# Mutations in an antibody Fv directed at a Dyadobacter sorting domain protein

The target is a secretion system C-terminal sorting domain-containing protein from Dyadobacter sp. 50-39, possibly a single domain of it. The site is a patch of β-strands and adjoining loops, where small hydrophobic side chains lie among polar and charged ones.

Target sequence: MAVVGIEEQETAAPATDLFVSPNPNSGQFEVSFYLNKGEAAVLSVLDMRGNAHFRQTLSGEGIHRQKISLSNIPSGTYLVQIKRESGSTSTRTIILK

Starting Fv: VH: EVQLVESGGGLIQPGGSLRLSCVVSGFDIDAFAMSWIRQAPGKGLEWVSVIQKDGSIYYADSVKGRFTISRDSSQNTLYLQMNSLRAEDTAVYYCARLSRYSSAWGQGTLVTVSS VL: DIQMTQSPSPLSASVGDRVTITCQASQDISDDLNWYQQKPGKAPKLLIHDADILAAGVPSRFSGSGSGTDFTFTISSLQPEDIATYYCQQDKSYPYTFGGGTKVEIK

All structures and outcomes here are computed predictions, with no binding measured. Numbering is sequential along each chain. Heavy- and light-chain residues carry the prefixes H: and L:, and target residues have none. Each mutant is compared with the parent, the best design so far.

In the starting model, CDR-L2 lies along the target's Arg55 to Thr57, held by backbone hydrogen bonds and a salt bridge from L:Asp52 to Arg55. In CDR-H3, H:Tyr101 rests against Ala40, Thr57 and Glu85.

## L:S93G

L:Ser93, in CDR-L3, has no persistent contact with the target. The glycine mutant scores level with the parent and is not kept. Glycine is equally uninvolved, which probably explains the tolerance.

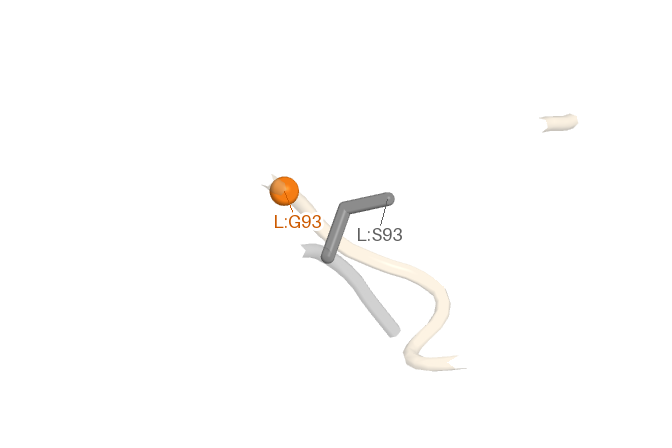
L:S93G, with the old side chain gray and the new residue orange; target residues, blue in other close-ups, are too distant to draw. Each close-up shows one of several predicted models, with close polar atoms joined by dashes; the text follows the consensus of the predictions, so the two can differ.

## L:L54R

L:Leu54, in CDR-L2, forms backbone hydrogen bonds with Arg55 and Thr57 and leans on Gln56. Arginine is predicted to improve binding, and this mutant becomes the parent.

L:Arg54 keeps only a backbone hydrogen bond to Thr57, and the pose shifts. H:Arg97 now bonds to the Gly38 backbone, H:Tyr101 trades Thr57 for Ala41 and Val42, and L:Ile53 leaves Val42 and Gln56. The gain may come from better seating of CDR-H3, since the new side chain finds no partner.

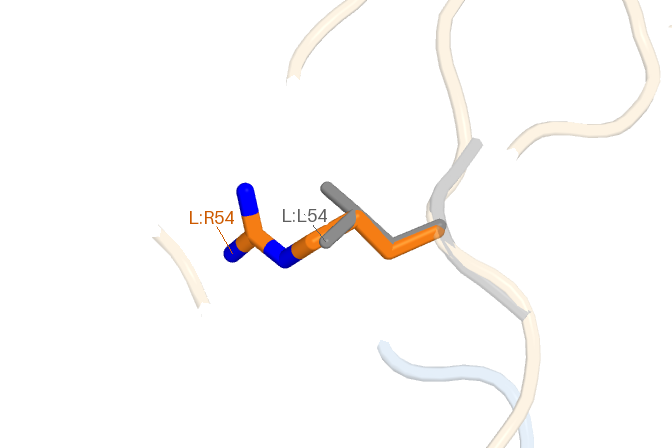
L:L54R, with the old binder superposed on the new pose and no target residue in range.

## L:A56D

L:Ala56, in CDR-L2, sits against Thr57 and Leu58. Aspartate leaves predicted binding essentially unchanged, so alanine stays. L:Asp56 keeps these neighbors and hydrogen-bonds to the backbone and side chain of Ser59. The cost of stripping water from the carboxylate may cancel that benefit.

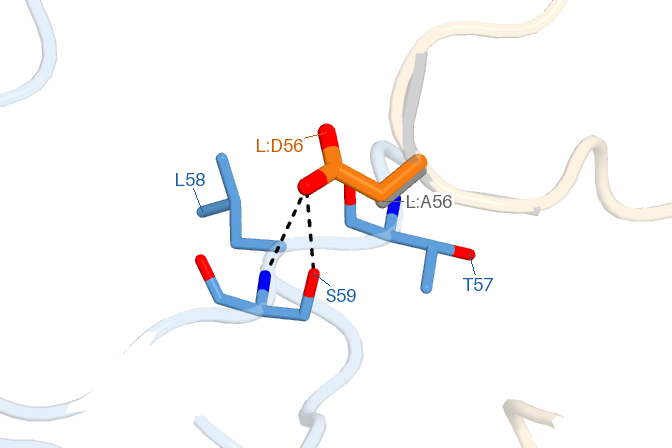
L:A56D beside Thr57, Leu58 and Ser59.

## L:D52W

Tryptophan replaces L:Asp52, the CDR-L2 salt-bridge partner of Arg55. The mutant scores below the parent and is dropped. The indole lies against Arg55, and H:Tyr101 loses a contact with Lys83. Aromatic packing apparently does not make up for the lost charge pair.

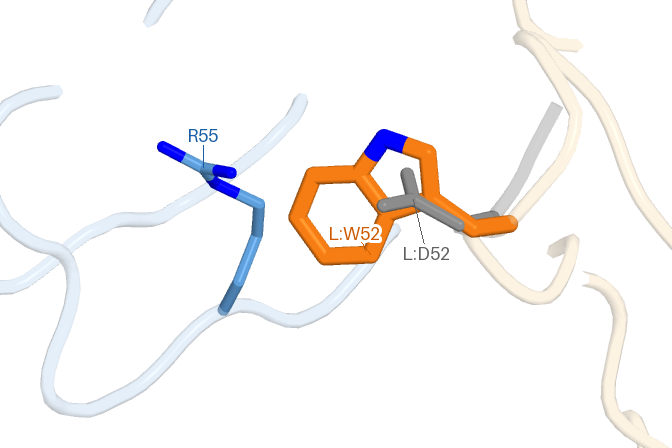
L:D52W beside Arg55.

## L:A56I

L:Ala56, which touches Thr57 and Leu58, becomes isoleucine. This is predicted to impair binding severely, and the parent stands. The Fv cannot be placed reliably, so new contacts are unknown. A bulky hydrophobic group may not fit so close to the strand.

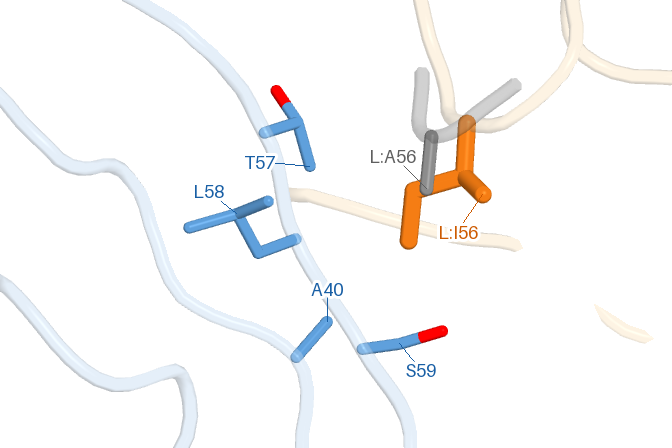
L:A56I with Ala40, Thr57, Leu58 and Ser59.

## L:A56V

Valine replaces the same alanine next to Thr57 and Leu58. The mutant scores far below the parent and is discarded, again without a dependable pose. Valine and isoleucine branch at the β-carbon, whereas the tolerated aspartate does not, suggesting that bulk beside the backbone is the problem.

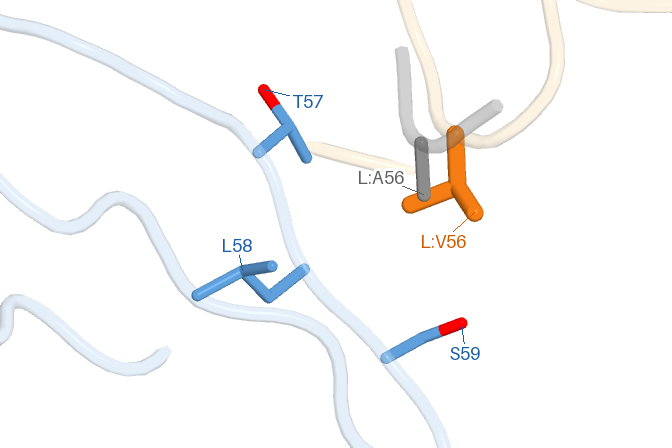
L:A56V with Thr57, Leu58 and Ser59.

## L:I53L

L:Ile53, in CDR-L2, contacts only Arg55 in the parent. Its isomer leucine is predicted to improve binding and is carried forward.

L:Leu53 reaches Val42 as well as Arg55. Nearby, L:His49 settles against Thr57 and L:Ala56 exchanges Thr57 for Ser59, while H:Tyr101 loses Lys83 and Arg84. Moving the branch one carbon outward probably lets the side chain cover hydrophobic Val42 more effectively.

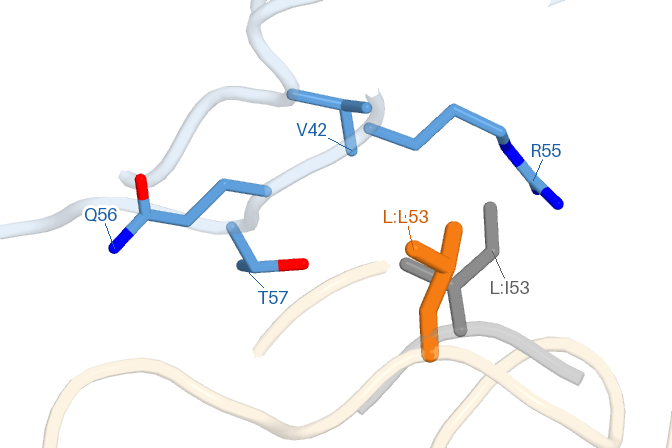
L:I53L among Val42, Arg55, Gln56 and Thr57.

## L:H49N and L:R54P

Asparagine replaces the framework residue L:His49, which touches and hydrogen-bonds to Thr57. Proline replaces L:Arg54, whose backbone bonds to the same threonine. The double mutant scores far below the parent and is not retained. No trustworthy pose emerges. Proline could distort the loop and asparagine could fall short of Thr57, but their effects cannot be separated.

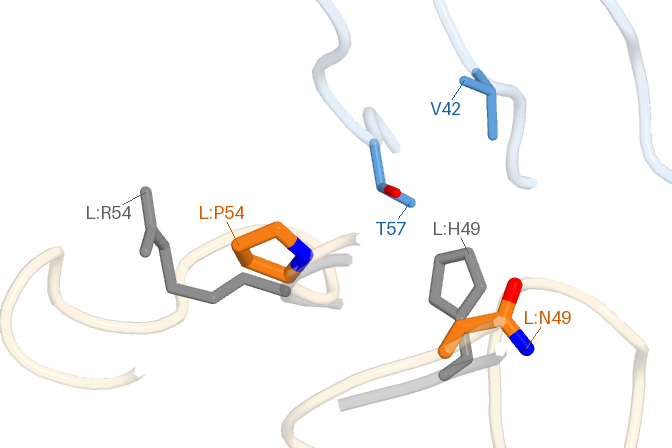
L:H49N and L:R54P with Val42 and Thr57.

## H:S99A

H:Ser99, in CDR-H3, only grazes Glu85. With alanine the design scores about the same, and the parent is unchanged. The methyl group rests on Glu85, and the serine hydroxyl appears dispensable.

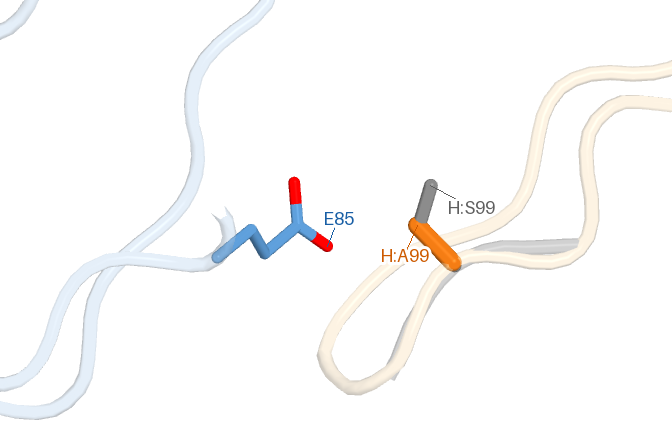
H:S99A beside Glu85.

## H:Y101W and L:L53E

Tryptophan replaces H:Tyr101, which covers Ala40, Ala41, Val42 and Glu85 and makes a backbone hydrogen bond to Glu85. Glutamate replaces L:Leu53, which lies on Val42 and Arg55. Together they are predicted to impair binding greatly and are dropped.

The model finds no convincing arrangement. A larger ring might crowd the patch around Val42, or a charge might be poorly accommodated there, but neither mutation is tested alone.

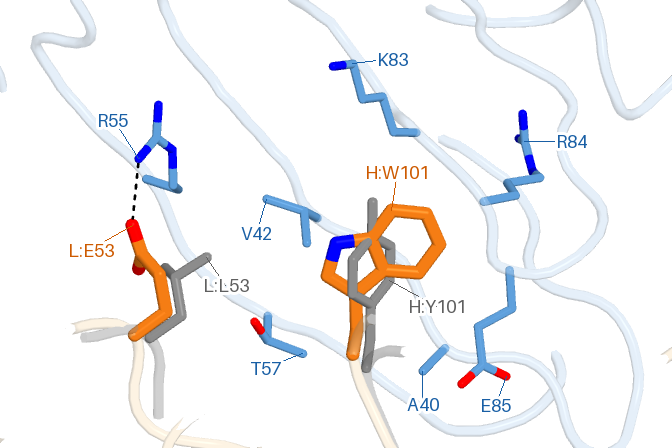
H:Y101W and L:L53E with Ala40, Val42, Arg55, Thr57 and Lys83 to Glu85.

## H:S99R

H:Ser99, in marginal contact with Glu85, becomes arginine. Predicted binding is about the same, and serine is kept. H:Arg99 forms a salt bridge with Glu85 and a hydrogen bond to the Gly38 backbone. These may only repay the cost of desolvating and ordering a long side chain.

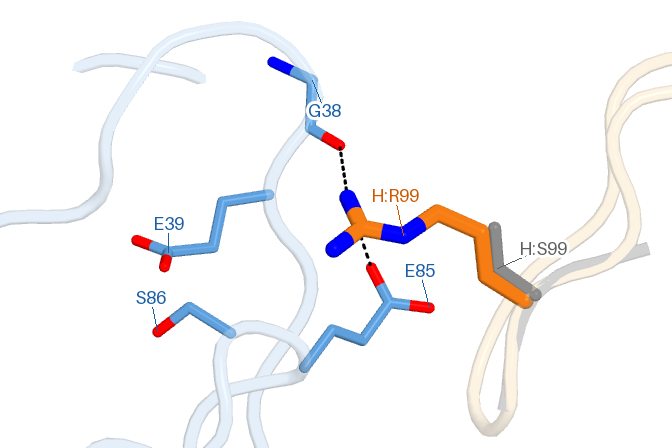
H:S99R near Gly38, Glu39, Glu85 and Ser86, with the old binder superposed on the new pose.

## H:G26V

H:Gly26, in CDR-H1, brushes the target loop at Lys37. The valine mutant scores on a par with the parent and is not adopted. Valine rests against Lys37 and the pose shifts, but this peripheral contact seems to add little.

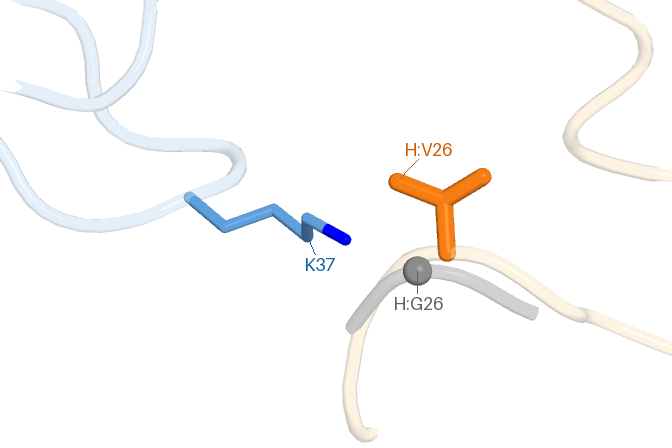
H:G26V beside Lys37.

## L:L53V

Valine replaces L:Leu53, which spans Val42 and Arg55. The mutation is predicted to impair binding, so leucine remains. L:Val53 misses Val42 and only skims Arg55 and Thr57. L:His49 loses its packing against Thr57, and L:Ala56 returns from Ser59 to Thr57. Like isoleucine, valine is β-branched and appears to cover this surface less well than leucine.

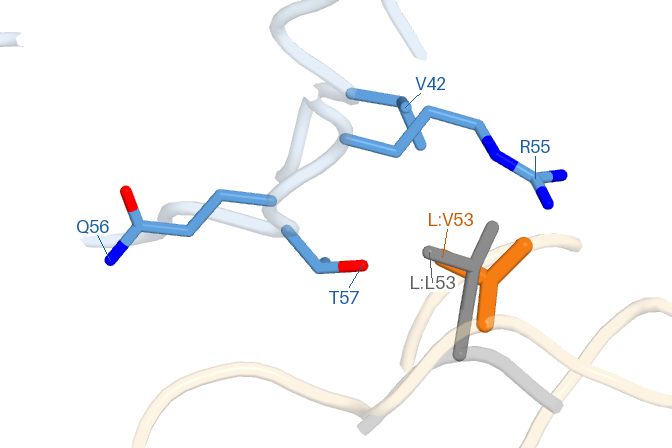
L:L53V among Val42, Arg55, Gln56 and Thr57.

## L:L53Q and L:R54Y

Glutamine replaces L:Leu53 on Val42 and Arg55, and tyrosine replaces L:Arg54, which is backbone-bonded to Thr57. The pair scores far below the parent and is set aside. Its pose is too uncertain to assign contacts. A polar amide over Val42 is one possible cause, although the tyrosine could equally be responsible.

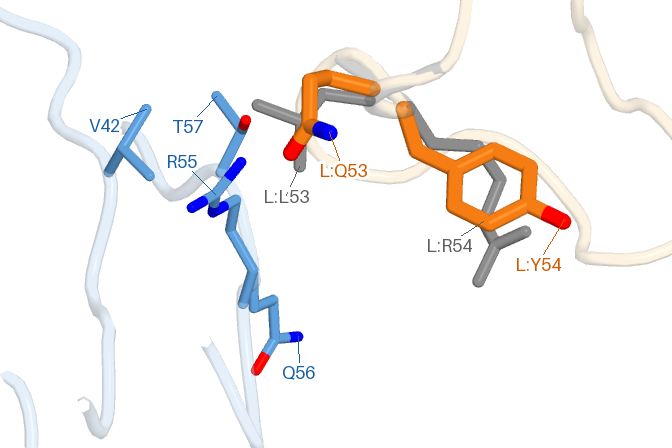
L:L53Q and L:R54Y with Val42, Arg55, Gln56 and Thr57.

## L:R54N and L:S93G

L:Arg54, with its backbone bond to Thr57, becomes asparagine, while L:Ser93, still without a stable target contact, becomes glycine. The mutant scores above the parent and replaces it.

L:Asn54 keeps the same bond and L:Gly93 gains no partner, so the contacts do not explain the improvement. L:S93G alone is neutral in the starting design, which points toward asparagine, although the different background leaves a joint effect possible.

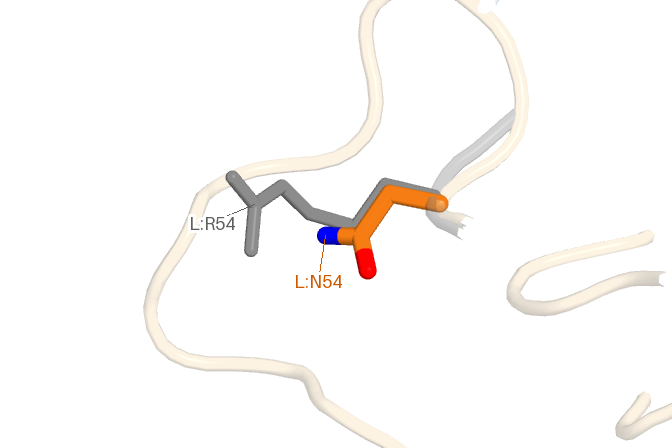
L:R54N, with no target residue near enough to draw.

## H:S102E

H:Ser102, in CDR-H3, hydrogen-bonds to Glu85 through its backbone and hydroxyl. Glutamate is predicted to impair binding and is not kept.

H:Glu102 touches Ala40 but loses those bonds and brings a negative charge close to Glu85. Elsewhere, H:Phe32 meets Gly38, the H:Arg100 backbone bonds to Glu85, and L:Ala56 leaves Ser59. Repulsion and the lost serine bonds probably outweigh the added contacts.

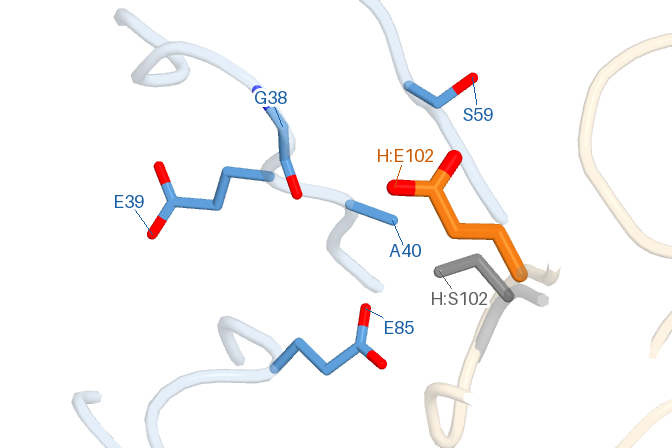
H:S102E with Gly38, Glu39, Ala40, Ser59 and Glu85.

## H:Y101F

H:Tyr101 now lies across Ala40, Ala41, Val42, Arg84 and Glu85, with its backbone bonded to Glu85. Phenylalanine makes no appreciable difference to predicted binding, and tyrosine is retained. H:Phe101 preserves these contacts and adds Lys83, suggesting that the ring matters more than the hydroxyl.

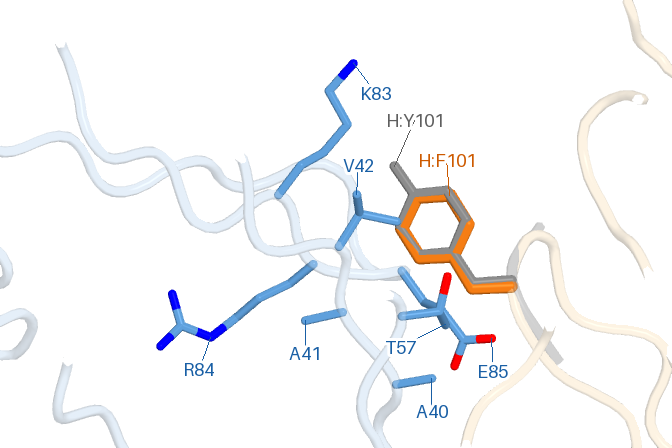
H:Y101F with Ala40 to Val42, Thr57 and Lys83 to Glu85.

## The design carrying L:I53L, L:L54N and L:S93G

The best design combines these light-chain mutations, with L:Asn54 reached by way of arginine. It scores far above the starting Fv, and its interface is predicted with moderate confidence.

Final Fv: VH: EVQLVESGGGLIQPGGSLRLSCVVSGFDIDAFAMSWIRQAPGKGLEWVSVIQKDGSIYYADSVKGRFTISRDSSQNTLYLQMNSLRAEDTAVYYCARLSRYSSAWGQGTLVTVSS VL: DIQMTQSPSPLSASVGDRVTITCQASQDISDDLNWYQQKPGKAPKLLIHDADLNAAGVPSRFSGSGSGTDFTFTISSLQPEDIATYYCQQDKGYPYTFGGGTKVEIK

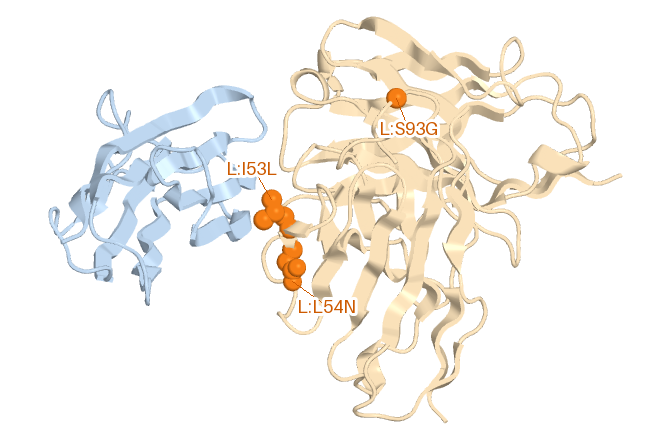
The final complex, with the target pale blue, the binder pale orange and side chains that differ from the start as orange spheres.

## What the predictions favor

Along the target strand from Arg55 to Ser59, the predictions favor a closely fitted CDR-L2. L:Asp52 supplies a negative charge for Arg55, L:Leu53 a hydrophobic side chain that reaches Val42, and L:Ala56 a small one against Leu58 and Ser59. Thr57 is held by L:His49 and the backbone of L:Asn54, a position where polar arginine and asparagine both appear in improved designs.

In CDR-H3, they favor tyrosine or phenylalanine at H:101 over Ala40 to Val42, and a small hydrogen-bond donor at H:102 facing Glu85, while H:Arg97 engages the Gly38 backbone. Extra contacts from H:26 or H:99 bring no predicted benefit.

The models disfavor β-branched residues at L:53 and L:56, tryptophan in place of the L:52 salt bridge, and an acid at H:102. The combinations L:H49N with L:R54P, H:Y101W with L:L53E, and L:L53Q with L:R54Y are also best avoided, although the evidence applies only to each pair as a whole.